# Designing a minibinder for an Azospirillum DUF5615 protein

The target was a DUF5615 domain-containing protein from Azospirillum, possibly just one domain of the full protein.

Target sequence: MFFLLDENVAKCCAEPTPVYTAQRSIHVEGLGPQAPDLDIFRFVLAAGCILVTKDGDDFESIMREWGEPVPMVVFPGATRAAEQRSLLLRAAAIIEDEVRQAPVRQFTFDGDGTLVSYDF

Starting minibinder, 88 residues: HPMTERERKERDLLINQLTLEPEEADLPDAVADYKSAKRKAKKSSSKKMKAKYEQEAKDLVAYYKKTKVYVAQLKADIERLEAELAAM

The predicted pose of the binder on its target:
């Protein structure tokens, strides 16, 4: 299972690590730069990966319209690049385990950086 | 199958090490961004934009303080984990 990083997510989140696997949407064949959110959503749904974005509301609207939720991690808008990398490093194993065991889960982080899970 | 205690400590150590460098390096960048936000607030003629930049500056102070504490915690946790692994 891997994280698909929306274009607004810091590119350092895709740096190689044994902790998690990630790909940037701009480097995915068929998506590329400035891919529409619908195309990103459809890729995530078909690939069975986890979407990572700063625009959770935009993707939630798509998921409601299509009736097909995908697992998603939403960074609060003020989250700096170093914070995004740190949060994924610490939470990746928990997120991957929850996505494997439960219906589609949504994730964000509180002001202290603690992982918050919720249902769509 | 489940990770051993040693494997879990080794993974935690790696995560802390990978986190420390960019988090500590972001501290001077946060100061620079704070100064930039204060300058933009001072130069803004719009009350809305001035309030936006002042809020950004305030958030950067809070981020800086939180991150200094976090960097200190990461360093302490790295030292602890290294000692624990050496004793195993």

The site centred on a target helix carrying A82, E83, S86, L89 and R90, flanked by loop residues including P18, V19 and R80. The binder faced it with helices 1 and 2. Every structure and binding outcome here was predicted by computer, and none was measured. Each mutant was built from and compared with the baseline, the best design up to that point.

## Helix 1 at the target's P18 loop

The first edit was L14Y, in helix 1, where the binder's leucine packed against target P18. The mutant was a poorer predicted binder. It had no reliable docked structure, so any explanation was tentative, but a larger, polar-tipped ring may have fitted less well against the proline.

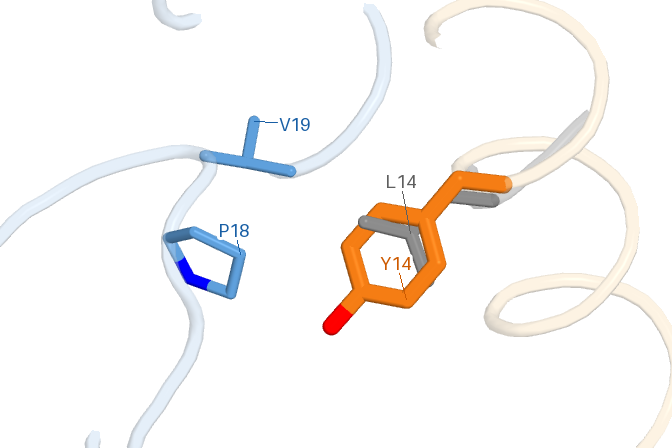
L14Y beside target P18 and V19, with the old side chain in gray, the new one in orange and target residues in blue. Each close-up shows one of several predicted models, with close polar atoms joined by dashes; the discussion ignores those that don't recur across predictions.

Next door, I15P replaced an isoleucine that lay against target V19, L89 and R90. This made a far poorer predicted binder, with no dependable pose. Proline lacks the backbone NH that a helix needs for hydrogen bonding, so it probably distorted helix 1 as well as removing hydrophobic contact.

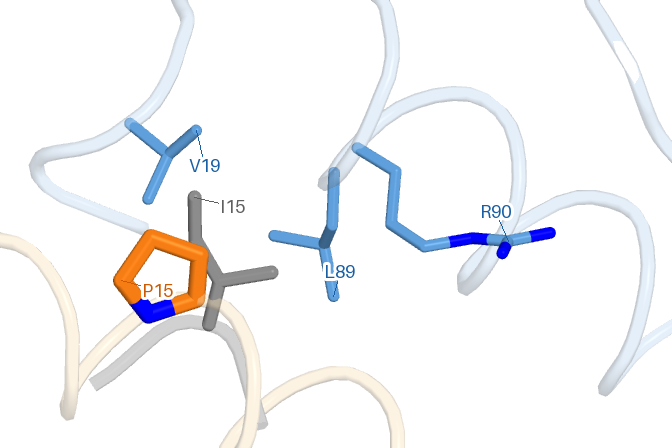
I15P overlaid on the baseline pose, with target V19, L89 and R90.

## Around the target's R80 and E83

D29E and A30H together changed helix 1 residues that only grazed target R80. The pair gave a much poorer predicted binder that could not be placed with confidence. Larger side chains may have crowded the arginine, though this mutant could not separate the two edits.

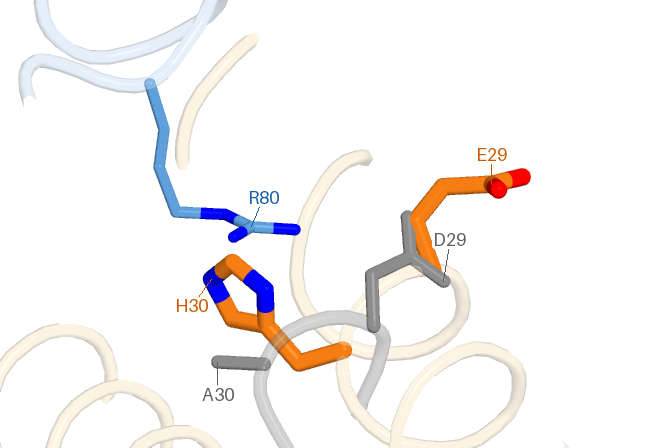
D29E and A30H near target R80.

The next mutant combined A30L, at the same lightly touching alanine, with K66E, at a helix 2 lysine that formed a salt bridge with target E83. It was a far poorer predicted binder, and its position on the target was uncertain. Glutamate could have repelled E83, leucine could have crowded R80, or both.

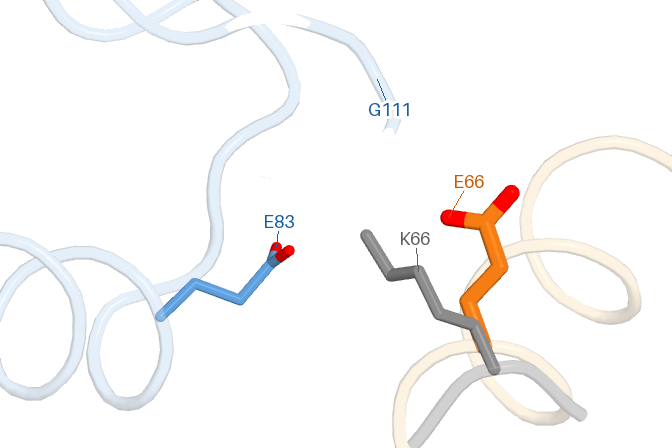
K66E overlaid on the baseline pose, with target E83 and G111.

The binder's D33, in helix 1, formed a salt bridge with target R80. Editing it to tyrosine, D33Y, produced a far poorer predicted binder. No trustworthy complex emerged. An aromatic ring can stack against arginine, but here it apparently could not replace the negative charge.

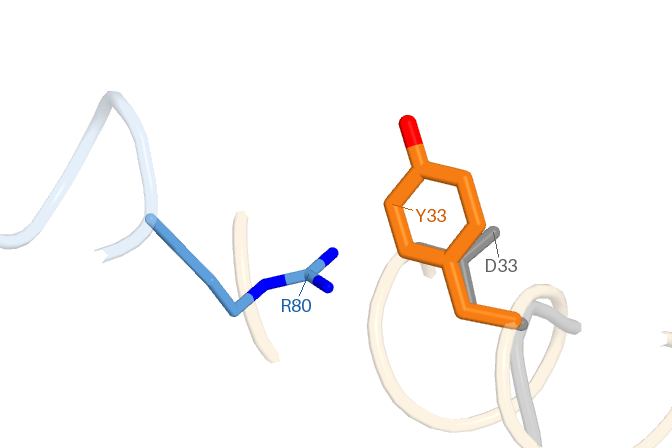
D33Y overlaid on the baseline pose, with target R80.

D33W put tryptophan in place of the same salt-bridging aspartate. It too was a much poorer predicted binder without a settled pose, plausibly through lost charge, added bulk or both.

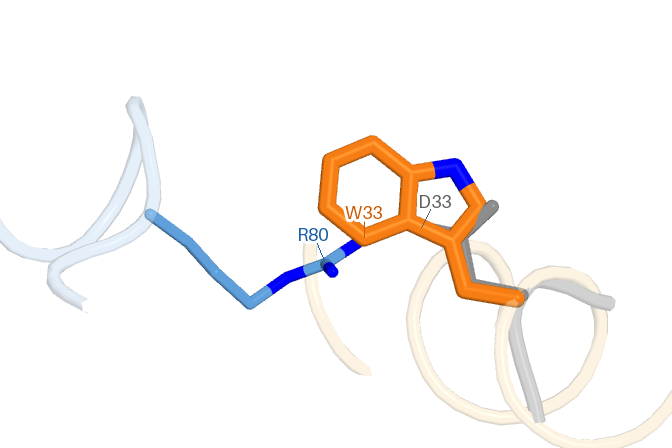
D33W overlaid on the baseline pose, with target R80.

D33N exchanged that aspartate for its neutral look-alike, while L60G removed a helix 2 side chain that brushed target R80. The result was a far poorer predicted binder with no reliable placement. Lost charge was the common thread at position 33, although glycine might also have destabilized helix 2.

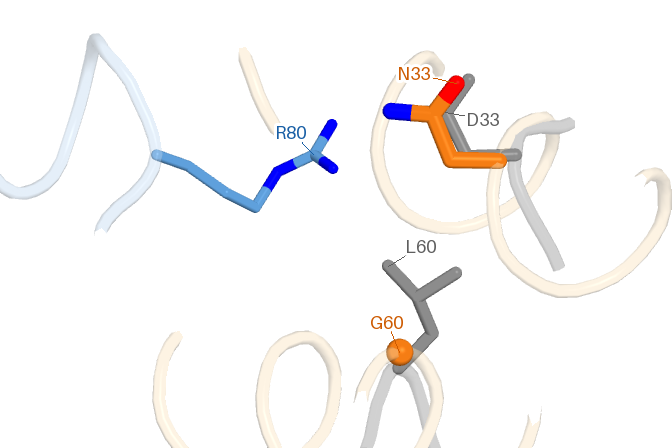
D33N and L60G overlaid on the baseline pose, with target R80.

In helix 2, Y63R replaced a ring resting on target R80 and E83, and K66F replaced the lysine paired with E83. A far poorer predicted binder resulted, again without a credible pose. The new arginine may have repelled R80, and phenylalanine could not form a salt bridge, but their shares of the loss were unknown.

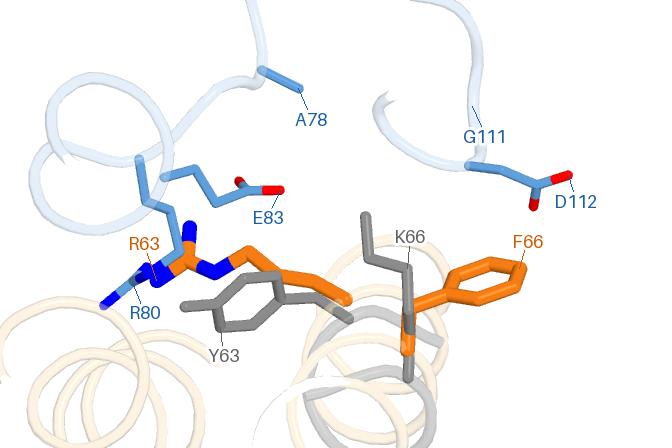
Y63R and K66F overlaid on the baseline pose, with target R80, E83, G111 and D112.

## Along the target helix

T19Q lengthened a helix 1 residue that packed against target S86, and K66Q neutralized the binder's partner for E83. This mutant was a much poorer predicted binder, and its docking was unresolved. A long polar side chain might have fitted badly beside S86, with the missing charge as another possible cause.

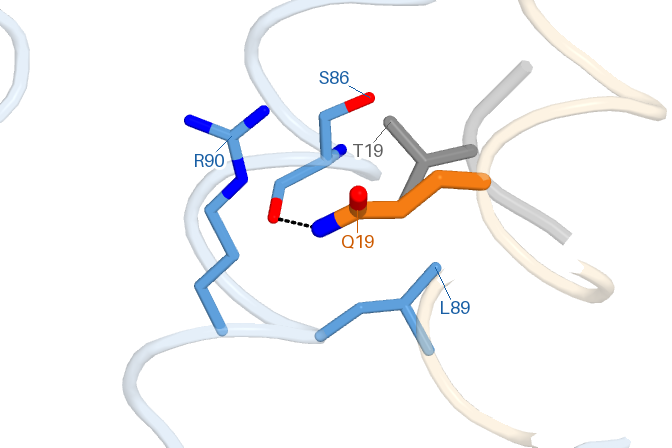
T19Q near target S86, L89 and R90.

R11E reversed the charge of a helix 1 residue that skimmed target V19 and A93. With it came Y70L, at a helix 2 tyrosine that packed against and hydrogen-bonded to target R90. The mutant was a comparable predicted binder, and the baseline was kept. E11 made no lasting target contact and L70 only grazed R90, suggesting that the tyrosine's interactions were dispensable, unless the edits offset each other.

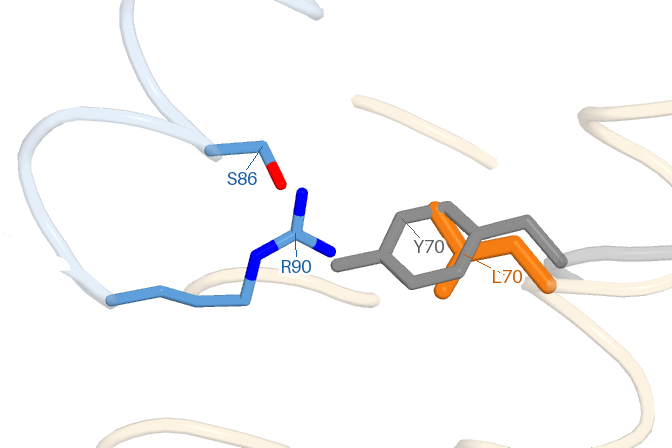
Y70L near target S86 and R90.

K66A, on its own, trimmed away the lysine that paired with target E83. It was a poorer predicted binder and lacked a dependable pose. As a single edit, it showed that the lysine mattered in the model, probably through its charged tip.

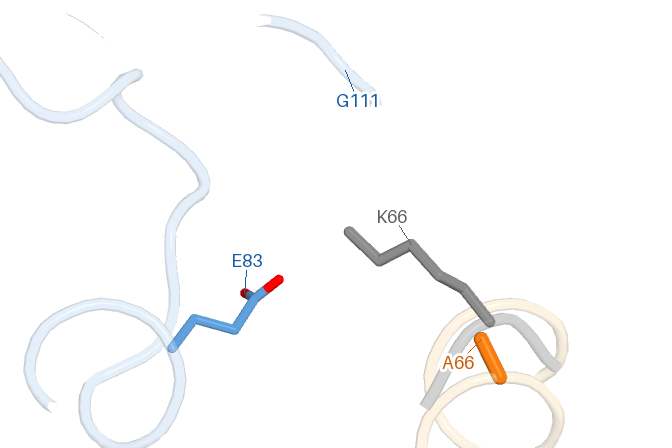
K66A near target E83 and G111.

T19W put a large ring where the binder's threonine met target S86. The outcome was a far poorer predicted binder, with no convincing complex. As with glutamine, the side chain may have been too big for a spot where the helices lay close.

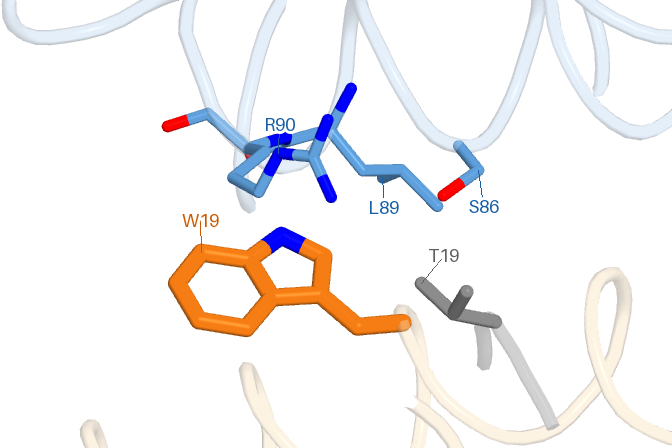
T19W near target S86, L89 and R90.

Two helix 1 edits followed: R11L, at the arginine skimming target V19 and A93, and E23R, at a glutamate that packed on target A82 and S86 and hydrogen-bonded to S86. Together they made a better predicted binder, which became the baseline.

L11 only brushed A93, while R23 gave up the hydrogen bond and packed along A82, E83 and S86. Elsewhere, binder R8 gained a salt bridge to target D97, and L14 reached target V19. Binder K66 traded its E83 salt bridge for a hydrogen bond to the backbone of target G111. A positive residue near E83 may have suited the site better than a negative one, but neither edit was tested alone.

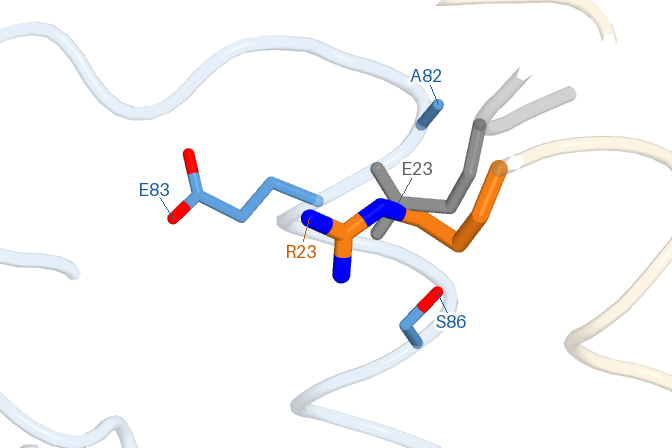
E23R near target A82, E83 and S86.

## The edges of the site

D29E returned by itself, lengthening the binder's aspartate at the fringe of target R80. The mutant was an essentially unchanged predicted binder and was not kept. E29 still only grazed R80, and the salt bridge from binder R8 to target D97 disappeared at no evident cost. This cast suspicion on A30H in the earlier pair, although the baseline had since changed.

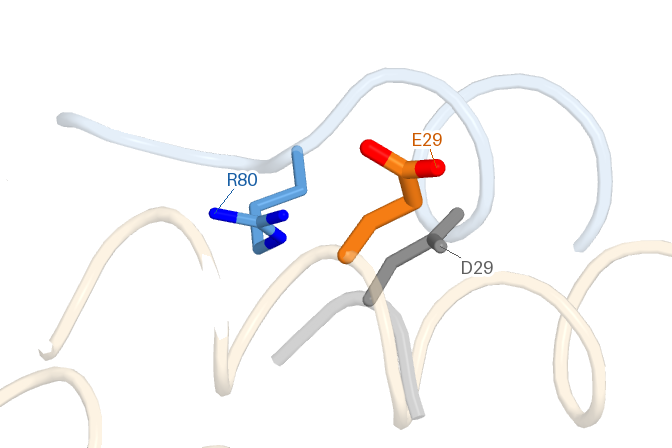
D29E near target R80.

L14W enlarged the binder's leucine, which now packed on target P18 and V19. It yielded a far poorer predicted binder. Tryptophan kept contact with P18 but lost V19; the R8 salt bridge also went, while binder K66 gained one with target D112. Together with L14Y, this suggested that aromatic bulk fitted this loop badly.

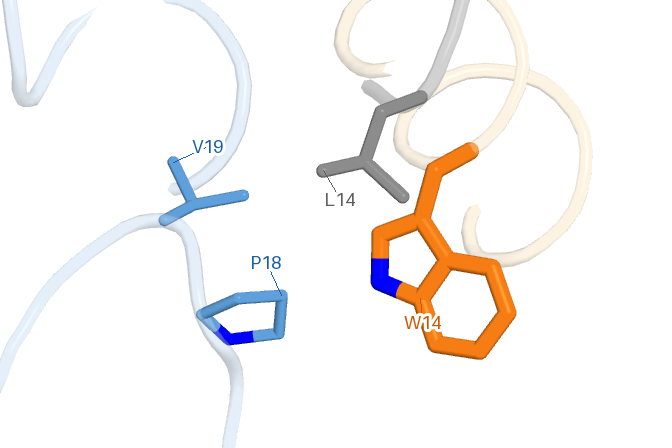
W14 from the L14W edit, near target P18 and V19.

## The middle of helix 1 and its flanks

T19V swapped a hydroxyl for a methyl group on the binder's threonine facing target S86. This was a better predicted binder and was carried forward. The valine packed on both S86 and L89, though the R8 salt bridge and L14's packing on target V19 were lost. Unlike glutamine or tryptophan, valine kept threonine's size and shape, and it likely offered L89 a better hydrophobic partner.

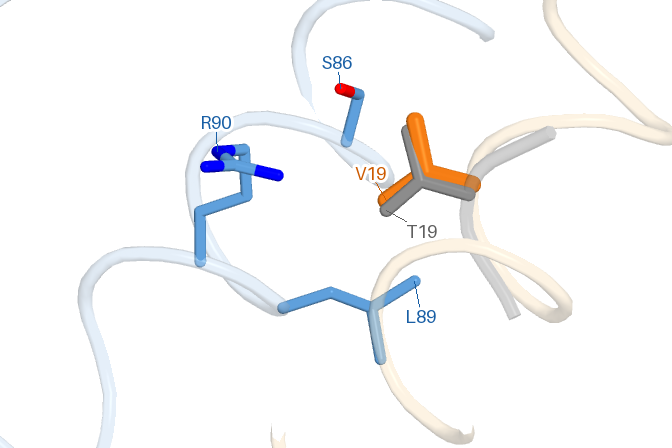
T19V near target S86, L89 and R90.

L14K and K66W came together. In this baseline, binder L14 lightly touched target P18, while K66 hydrogen-bonded to the G111 backbone and formed a salt bridge with target D112. The mutant was a much poorer predicted binder with no reliable pose. Tryptophan could not reproduce the lysine's charge pairing, and a charge beside P18 may also have been unwelcome.

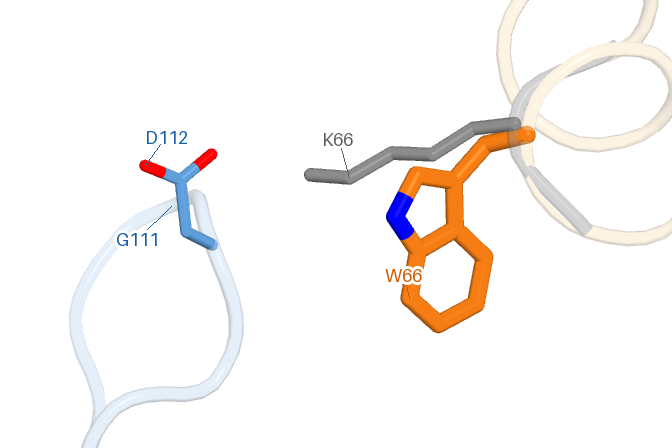
K66W overlaid on the baseline pose, with target G111 and D112.

P22V replaced a proline within helix 1 that made only glancing contact with target A82. It gave a far better predicted binder and became the baseline. V22 packed on A82 and R85, while binder R23 stopped packing on E83. Valine probably helped both by filling space against the target helix and by restoring a backbone NH to helix 1.

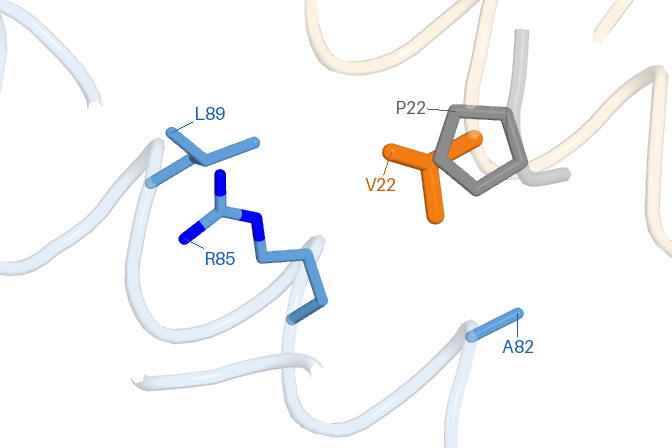
P22V near target A82, R85 and L89.

## The whole interface

The best design overall carried R11L, T19V, P22V and E23R. It was a far better predicted binder than the start, with a confidently modelled interface.

Final sequence: HPMTERERKELDLLINQLVLEVREADLPDAVADYKSAKRKAKKSSSKKMKAKYEQEAKDLVAYYKKTKVYVAQLKADIERLEAELAAM

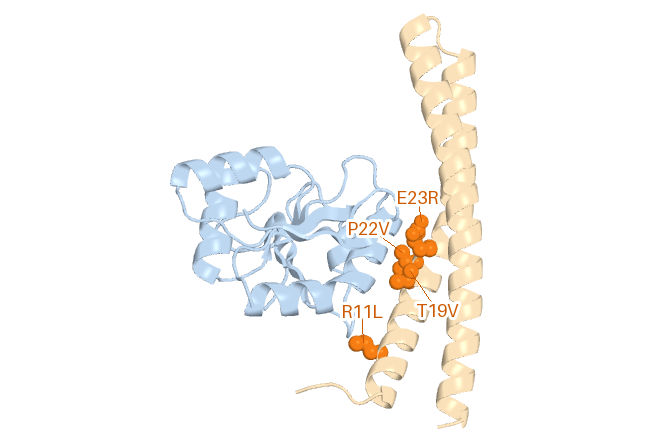
The final complex, with the target in pale blue, the binder in pale orange and side chains that differ from the start as orange spheres.

The predictions favored a hydrophobic stripe of modest side chains on helix 1: L14 against target P18, I15 against target V19 and R90, L18 against L89, and valines at binder positions 19 and 22 against S86, L89, A82 and R85. Binder R23 packed on A82 and S86, though its benefit was never separated from that of L11, and N16 hydrogen-bonded to R90.

Around target R80, they favored negative charge, supplied by binder D33 and the untested D26. On helix 2, the favored design kept Y63 against target R80 and E83, and a lysine at 66, which finally hydrogen-bonded to the G111 backbone. Binder positions 11, 29 and 70 appeared more tolerant.

The predictions argued against proline at binder positions 15 and 22, aromatic rings at 14, large side chains at 19, and removing the charge at 33 or 66. Enlarging A30 also looked risky, although it was only tried alongside other edits.